# Substitutions in a minibinder against a PH domain-containing protein

The target is a PH domain-containing protein from Bacillales.

Target sequence: MRVIAEQPYVKVERYIALTGKHYIEDDRTLYLCTDRILSKYHEFPLEIVWDVSYRRVGPRGGLLYLHTKKGVNVYTVKESPEQFIEAFRNVK

Starting binder sequence: DENRRLYEQFMALVETDEEFDRVKRLLERLYGRRLGRIGINVEDVLDAGELAAVLFLLPERDIKAFIAEAARRKRARQ

None of these binders has been made or tested, and all structures and binding effects are computed predictions.

## D47W

D47W is flagged as probably binding more loosely than the template, which here is the starting design. Binder Asp47 lies in a loop, where it rests against target Val12 and hydrogen-bonds to that residue's backbone. With tryptophan, the mutant cannot be placed reliably on the target. The bulky indole has no oxygen to accept a hydrogen bond and may not fit so close to the strand. Asp47 is kept.

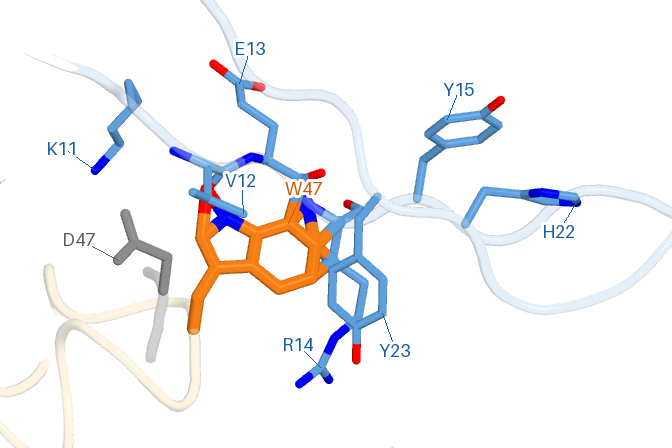
Close-up of D47W near target Lys11, Val12, Glu13 and Arg14, with the old side chain in gray, the new one in orange and target residues in blue. These views use one predicted model apiece and draw its polar contacts as dashes; only those that persist from model to model count as bonds in the text.

## F56V

According to the prediction, F56V makes the binder worse at holding the target. In helix 3, binder Phe56 lies against target Arg55, Val57 and Leu63, and its backbone hydrogen-bonds to Arg55. The mutant has no dependable binding geometry. Valine is hydrophobic but probably too short to span this patch, and its β-branching is less suited to a helix. The template is unchanged.

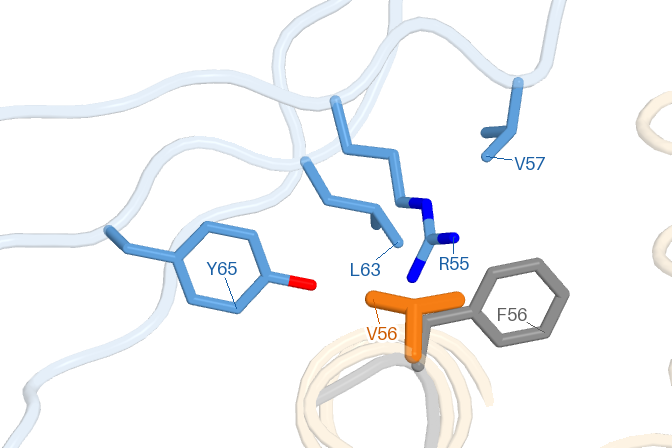
Close-up of F56V with target Arg55, Val57, Leu63 and Tyr65.

## F20H/L46F/A52N

Predicted binding by the F20H/L46F/A52N mutant trails that of the template. Binder Phe20, in helix 2, leans on target Arg14. The binder's loop residue Leu46 only grazes target Lys11 and Arg14, and its Ala52, in helix 3, is at the fringe of target Leu63. The mutant's placement is uncertain. A more polar ring beside Arg14, extra bulk in the loop or an amide near Leu63 could each be responsible, and none of the three is kept.

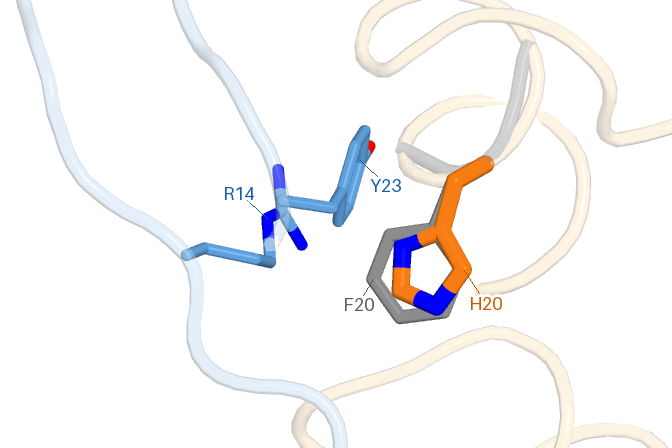
Close-up of F20H with target Arg14 and Tyr23.

## L46M

With L46M, the binder's predicted affinity holds about steady. Binder Leu46 is marginal to target Lys11 and Arg14, and methionine makes no persistent contact. Elsewhere, binder Asp17 loses its packing and salt bridge with target Lys21, at no evident cost. Exchanging one hydrophobic side chain for another seems to offer these basic neighbours nothing new, and the template stays as it is.

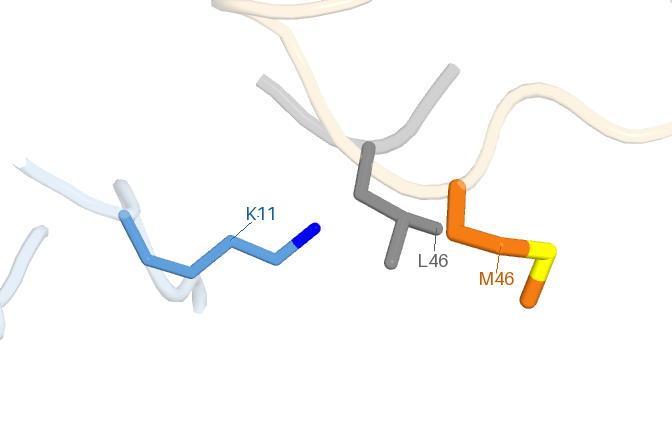
Close-up of L46M with target Lys11.

## L57F

Computed ranking places L57F below the template. Binder Leu57, in helix 3, sits against the ring of target Tyr65. Phenylalanine could in principle pair with that ring, but the mutant yields no well-defined complex. The site may lack room for a larger, more rigid side chain. Leu57 is retained.

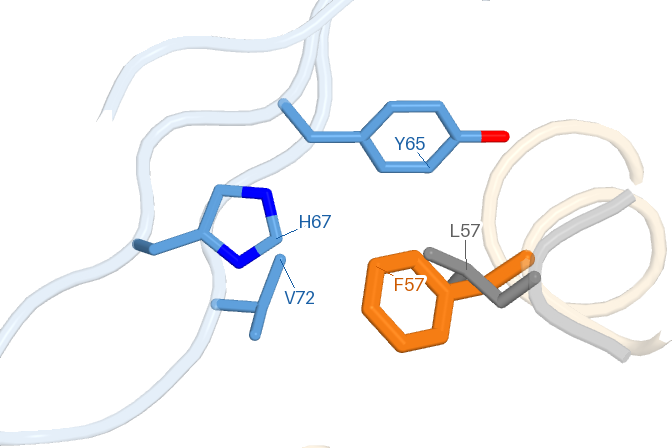
Close-up of L57F with target Tyr65, His67 and Val72.

## L57Q

In the prediction, L57Q seems to hurt binding. Glutamine is close to leucine in size but brings a polar amide to the spot where the binder meets target Tyr65, and the complex again cannot be modelled with confidence. Taken with L57F, this suggests that the contact depends on both the shape and the nonpolar character of leucine. The substitution is dropped.

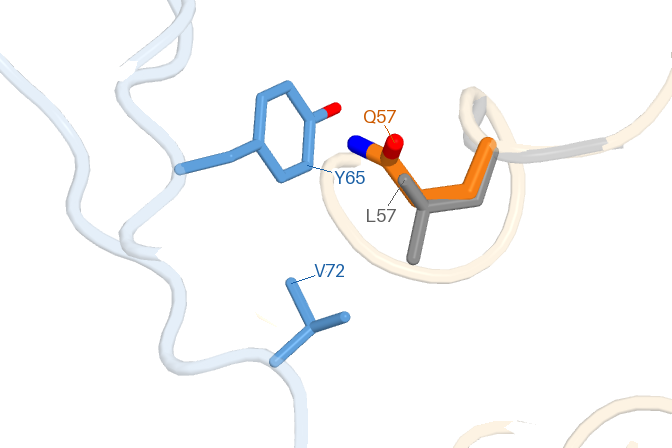
Close-up of L57Q with target Tyr65 and Val72.

## A53G

A53G is flagged as probably binding more tightly than the template. Binder Ala53, in helix 3, touches target Leu63, Tyr65 and Val74, and its backbone hydrogen-bonds to Tyr65. Glycine keeps only the hydrogen bond. Elsewhere, binder Arg4 moves from target Pro59 to Gly58, and binder Asp17 parts from target Lys21.

These contacts do not account for the gain, particularly as glycine usually destabilizes a helix. One possibility is that removing the methyl group lets the helix settle more comfortably against the target's strands. The mutant becomes the template.

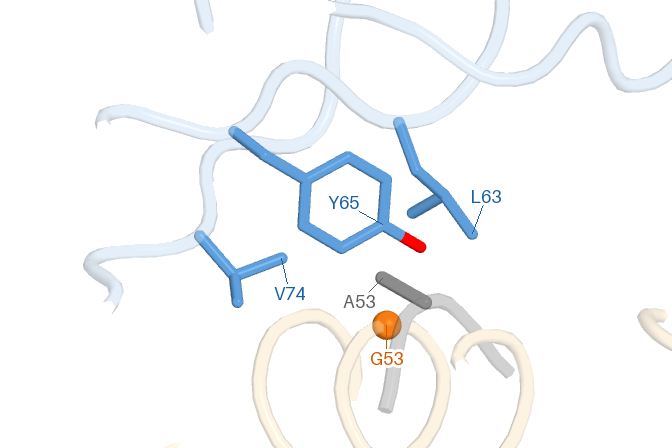
Close-up of A53G with target Leu63, Tyr65 and Val74.

## N3D/Y7F/M11K

According to the prediction, N3D/Y7F/M11K makes the binder much worse at holding the target. All three positions are in helix 1. Binder Asn3 hydrogen-bonds to the backbone of target Arg56, binder Asn3 and Tyr7 both contact target Val57, and binder Met11 just brushes target Val12. No reliable arrangement emerges for the mutant. Aspartate lacks the donor group of asparagine, phenylalanine lacks the hydroxyl, and lysine adds positive charge near a basic surface, but their effects cannot be separated. None is carried forward.

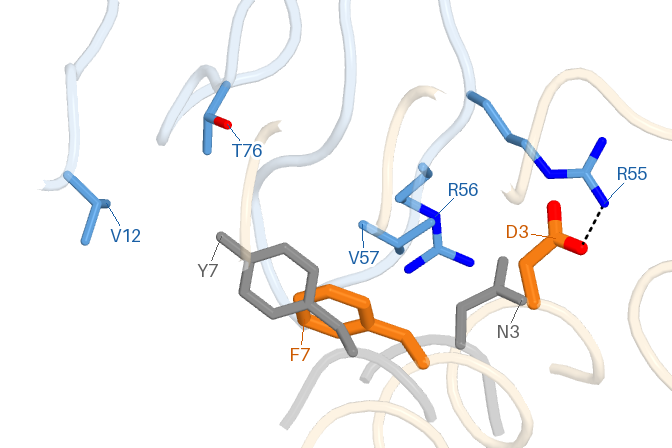
Close-up of N3D and Y7F with target Val12, Arg55, Arg56, Val57 and Thr76.

## D17Q/A48W/G53V

Predicted binding by the D17Q/A48W/G53V mutant falls far short of the template's. Binder Asp17, in helix 2, forms a salt bridge with target Arg14. In helix 3, binder Ala48 skims target Val12 and Arg14, while the backbone of binder Gly53 bonds to target Tyr65. How the mutant would dock is unresolved. It gives up a complementary charge and enlarges two small residues facing the target. Crowding at position 53 would agree with A53G, although this mutant does not isolate it. The template stands.

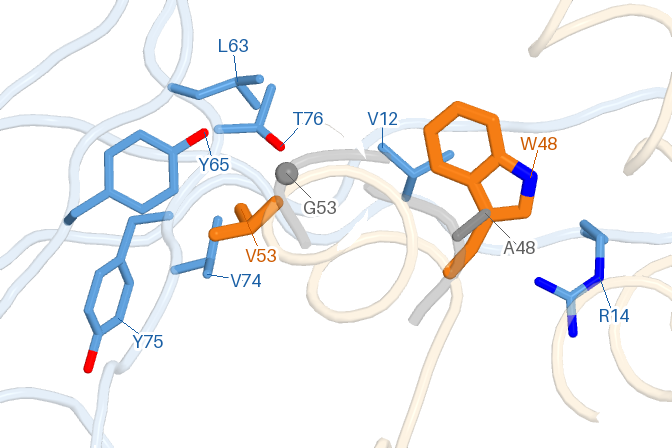
Close-up of A48W and G53V with target Val12, Arg14, Leu63, Tyr65 and Val74.

## F56M/L57V/L58D

With F56M/L57V/L58D, predicted affinity falls sharply. In the template, binder Phe56 covers target Arg55 and Leu63, binder Leu57 meets target Tyr65, and the binder's following loop residue, Leu58, lies at the edge of target Arg55. The mutant has no trustworthy orientation. Losing an aromatic ring, shortening an aliphatic side chain and introducing a charge together plausibly dismantle this hydrophobic stretch, though the share of each is unknown. All three are discarded.

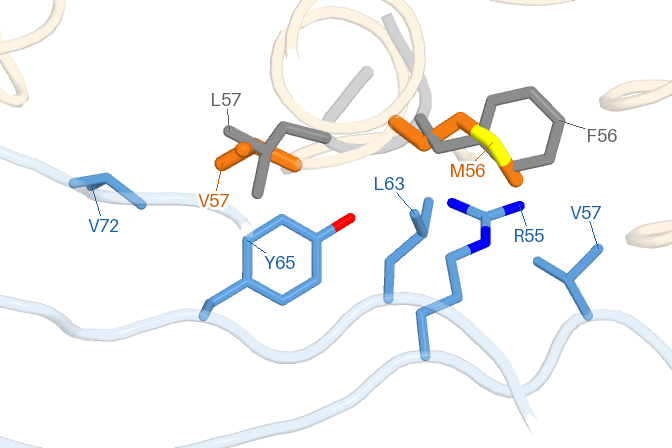
Close-up of F56M and L57V with target Arg55, Val57, Leu63, Tyr65 and Val72.

## D47Q/G49T/L57F

Computed ranking places D47Q/G49T/L57F far below the template. Binder Asp47 contacts target Val12 and bonds to its backbone, and binder Leu57 rests on target Tyr65. Binder Gly49, in helix 3, faces target Val12, Leu63 and Thr76 with little direct contact. The mutant's position on the target is poorly defined. L57F was already unfavorable alone in the starting design, and the lost charge at 47 or the added bulk at 49 may compound it. The template is retained.

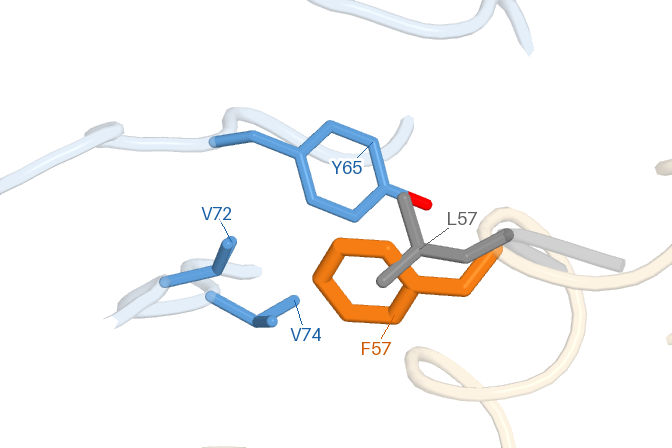
Close-up of L57F with target Tyr65, Val72 and Val74.

## N3Q

In the prediction, N3Q seems to weaken binding. Binder Asn3 hydrogen-bonds to the backbone of target Arg56 and touches target Val57. Glutamine, one methylene longer, instead lies against target Arg55 and hydrogen-bonds to it. The shorter amide appears better matched to the target's backbone, and the replacement contacts apparently do not compensate. Asn3 stays.

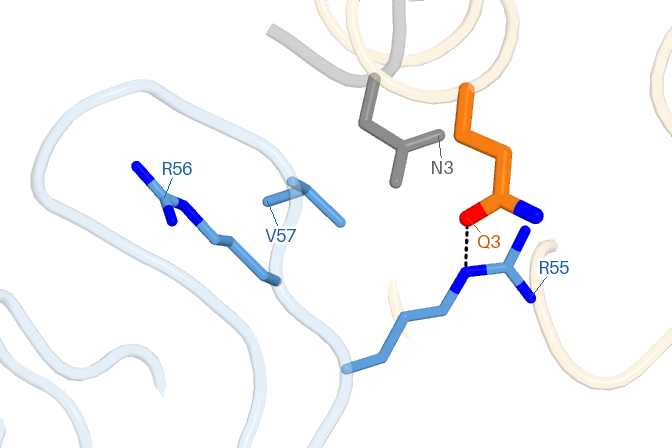
Close-up of N3Q with target Arg55, Arg56 and Val57.

## F56Y

F56Y is flagged as probably binding more loosely than the template. Like binder Phe56, tyrosine contacts target Arg55 and Leu63 and keeps the backbone hydrogen bond to Arg55, and it also reaches target Val57. Binder Arg4 gains a backbone-to-backbone hydrogen bond with target Val57 and contact with target Pro59, while binder Glu15 meets target Tyr23. These additions leave the decline unexplained, although placing a hydroxyl in a largely nonpolar patch may carry a desolvation cost. Phe56 is kept.

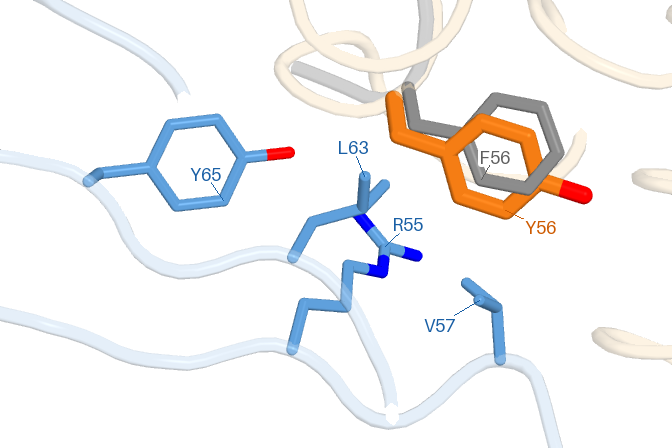
Close-up of F56Y with target Arg55, Val57, Leu63 and Tyr65.

## L46D

According to the prediction, L46D makes the binder much better at holding the target. Binder Leu46 has no lasting target contact in the template, whereas aspartate forms a salt bridge with target Lys11 and hydrogen-bonds through its backbone to target Arg14. Binder Asp17 now also lies against Arg14, and binder Arg4 returns from target Gly58 to Pro59.

Charge complementarity is the likely explanation. An idle hydrophobic residue becomes an acid beside two basic side chains, which would also explain why methionine made little difference here. This mutant becomes the template.

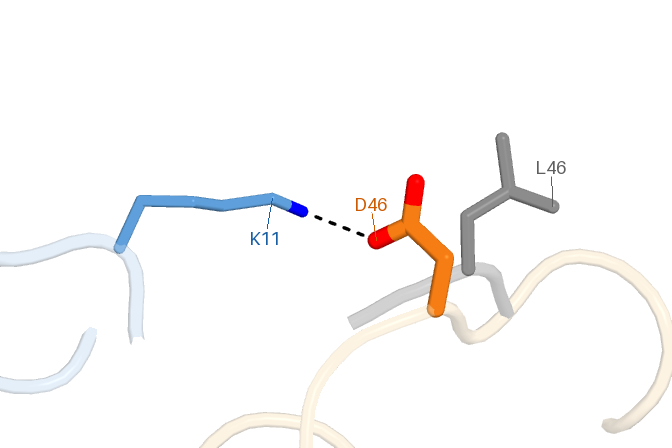
Close-up of L46D with target Lys11.

## E50D

Predicted binding by the E50D mutant resembles that of the template. Binder Glu50, in helix 3, forms a salt bridge with target Lys11, which aspartate preserves while also touching target Val74. Binder Asp47 trades its own salt bridge with Lys11 for a hydrogen bond to the backbone of target Val12, and binder Asp17 loses its packing against target Arg14. Either acid seems able to serve Lys11 from this position. Glu50 remains in the template.

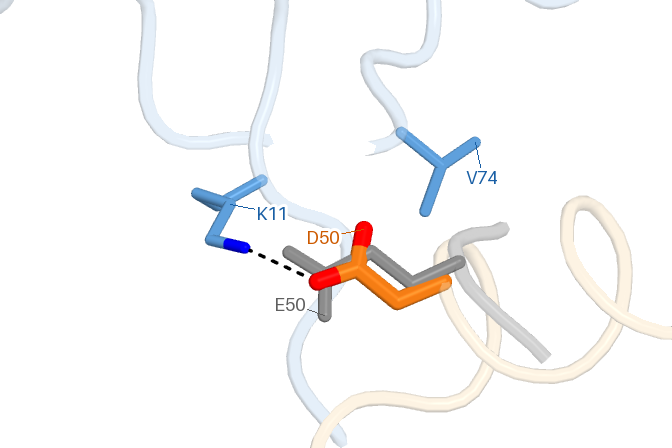
Close-up of E50D with target Lys11 and Val74.

## D47M

With D47M, predicted affinity falls. In this template, binder Asp47 contacts target Lys11 and Val12 and forms a salt bridge with Lys11, whereas methionine lies against target Glu13. Binder Asp46 also loses its bridge to Lys11, and binder Asp17 its packing on target Arg14. Binder Met11 and Ala48 gain contacts with target Tyr23 and Arg14, respectively, and binder Arg4 slides from target Pro59 to Gly58. In line with the tryptophan- and glutamine-containing mutants, a short acid at 47 seems to help seat the whole loop. Asp47 is retained.

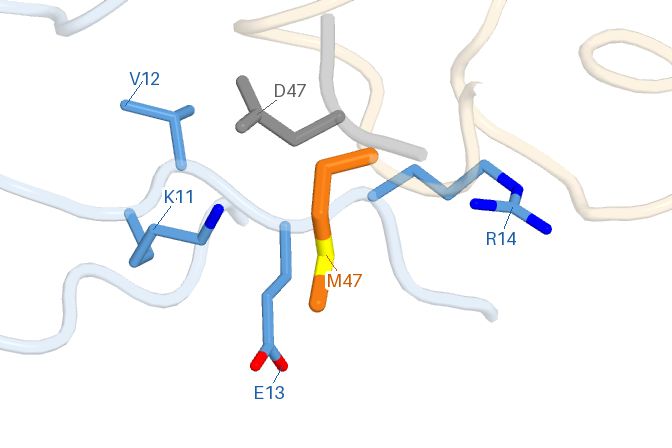
Close-up of D47M with target Lys11, Val12, Glu13 and Arg14.

## R4E/K24R/I40V

Computed ranking places R4E/K24R/I40V above the template. In helix 1, binder Arg4 touches target Pro59, while glutamate lies against target Val57 and Gly58 in the same loop. Binder position 24, in helix 2, has no stable target contact as either lysine or arginine. At the binder's loop position 40, valine keeps isoleucine's contact with target Val72. The charge reversal may suit the region around target Arg55 and Arg56, but Glu4 forms no salt bridge and no single substitution can be credited. All three are carried forward.

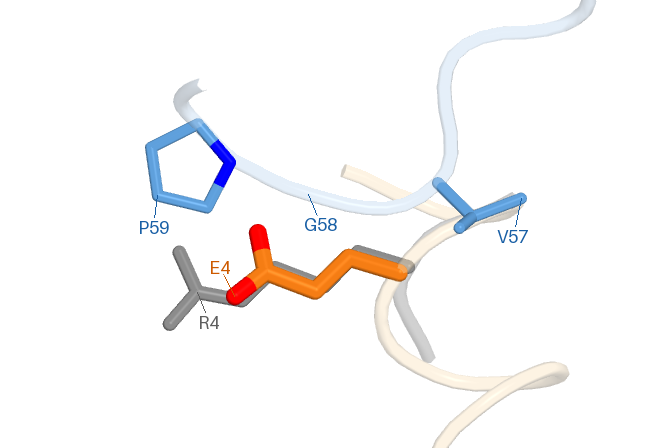
Close-up of R4E with target Val57, Gly58 and Pro59.

## L58D

In the prediction, L58D seems to hurt binding severely. Binder Leu58 makes only glancing contact with target Arg55, and aspartate finds no steady partner despite that nearby positive charge. The binder shifts on the target, losing the hydrogen bond from its Asn3 to target Arg55, the backbone pairing of its Gly39 with target Val72, and the salt bridge from its Glu50 to target Lys11. Such scattered losses suggest that Leu58 supports the binder's own structure, which may also bear on F56M/L57V/L58D. The substitution is not adopted.

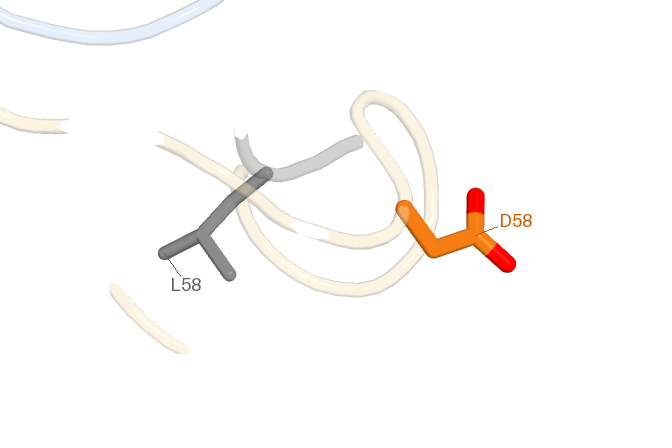
Close-up of L58D, with no target residue near enough to be drawn.

## Final design

The best design carries R4E/K24R/I40V/L46D/A53G. It is predicted to bind far better than the starting design, with a confidently modelled interface.

Final binder sequence: DENERLYEQFMALVETDEEFDRVRRLLERLYGRRLGRIGVNVEDVDDAGELAGVLFLLPERDIKAFIAEAARRKRARQ

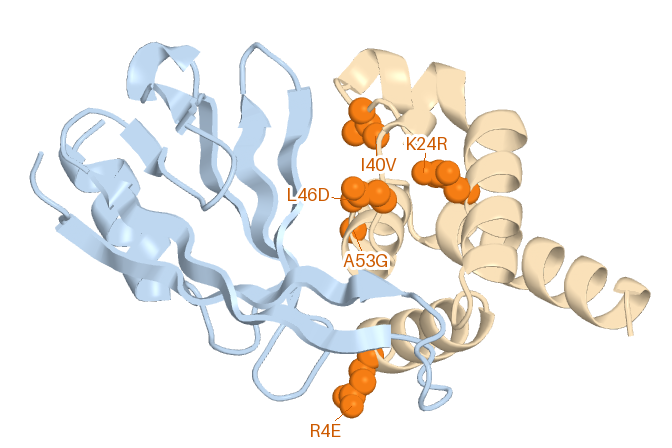
The whole final complex, with the target in pale blue, the binder in pale orange and side chains that differ from the start as orange spheres.

## What the target favors

The predictions favor acidic binder residues facing target Lys11 and Arg14. Binder Asp46 and Glu50 pair with Lys11, and binder Asp17 pairs with Arg14, against which binder Phe20 also rests. Position 50 accepts either acid, while position 47 does best as aspartate, contacting target Lys11 and the backbone of target Val12.

Across target Arg55, Val57, Leu63 and Tyr65, the predictions favor a closely fitted, nonpolar helix 3, with glycine at binder position 53, phenylalanine at 56 and leucine at 57. In helix 1, the short amide of binder Asn3 bonds to target Arg55 and the backbone of target Arg56. Binder Asp1 forms a salt bridge with that Arg56, binder Glu4 and Tyr7 lie against target Val57, and binder Gly39 and Val40 engage target Val72. The individual needs of these last five positions are not isolated.

The predictions disfavor large neutral residues at binder position 47, a longer amide at 3, added bulk at 53, and changes of size or polarity at 56 and 57. They also disfavor aspartate in place of binder Leu58. Added negative charge appears most useful where it reaches a basic partner without removing a residue that the binder may need for its own shape.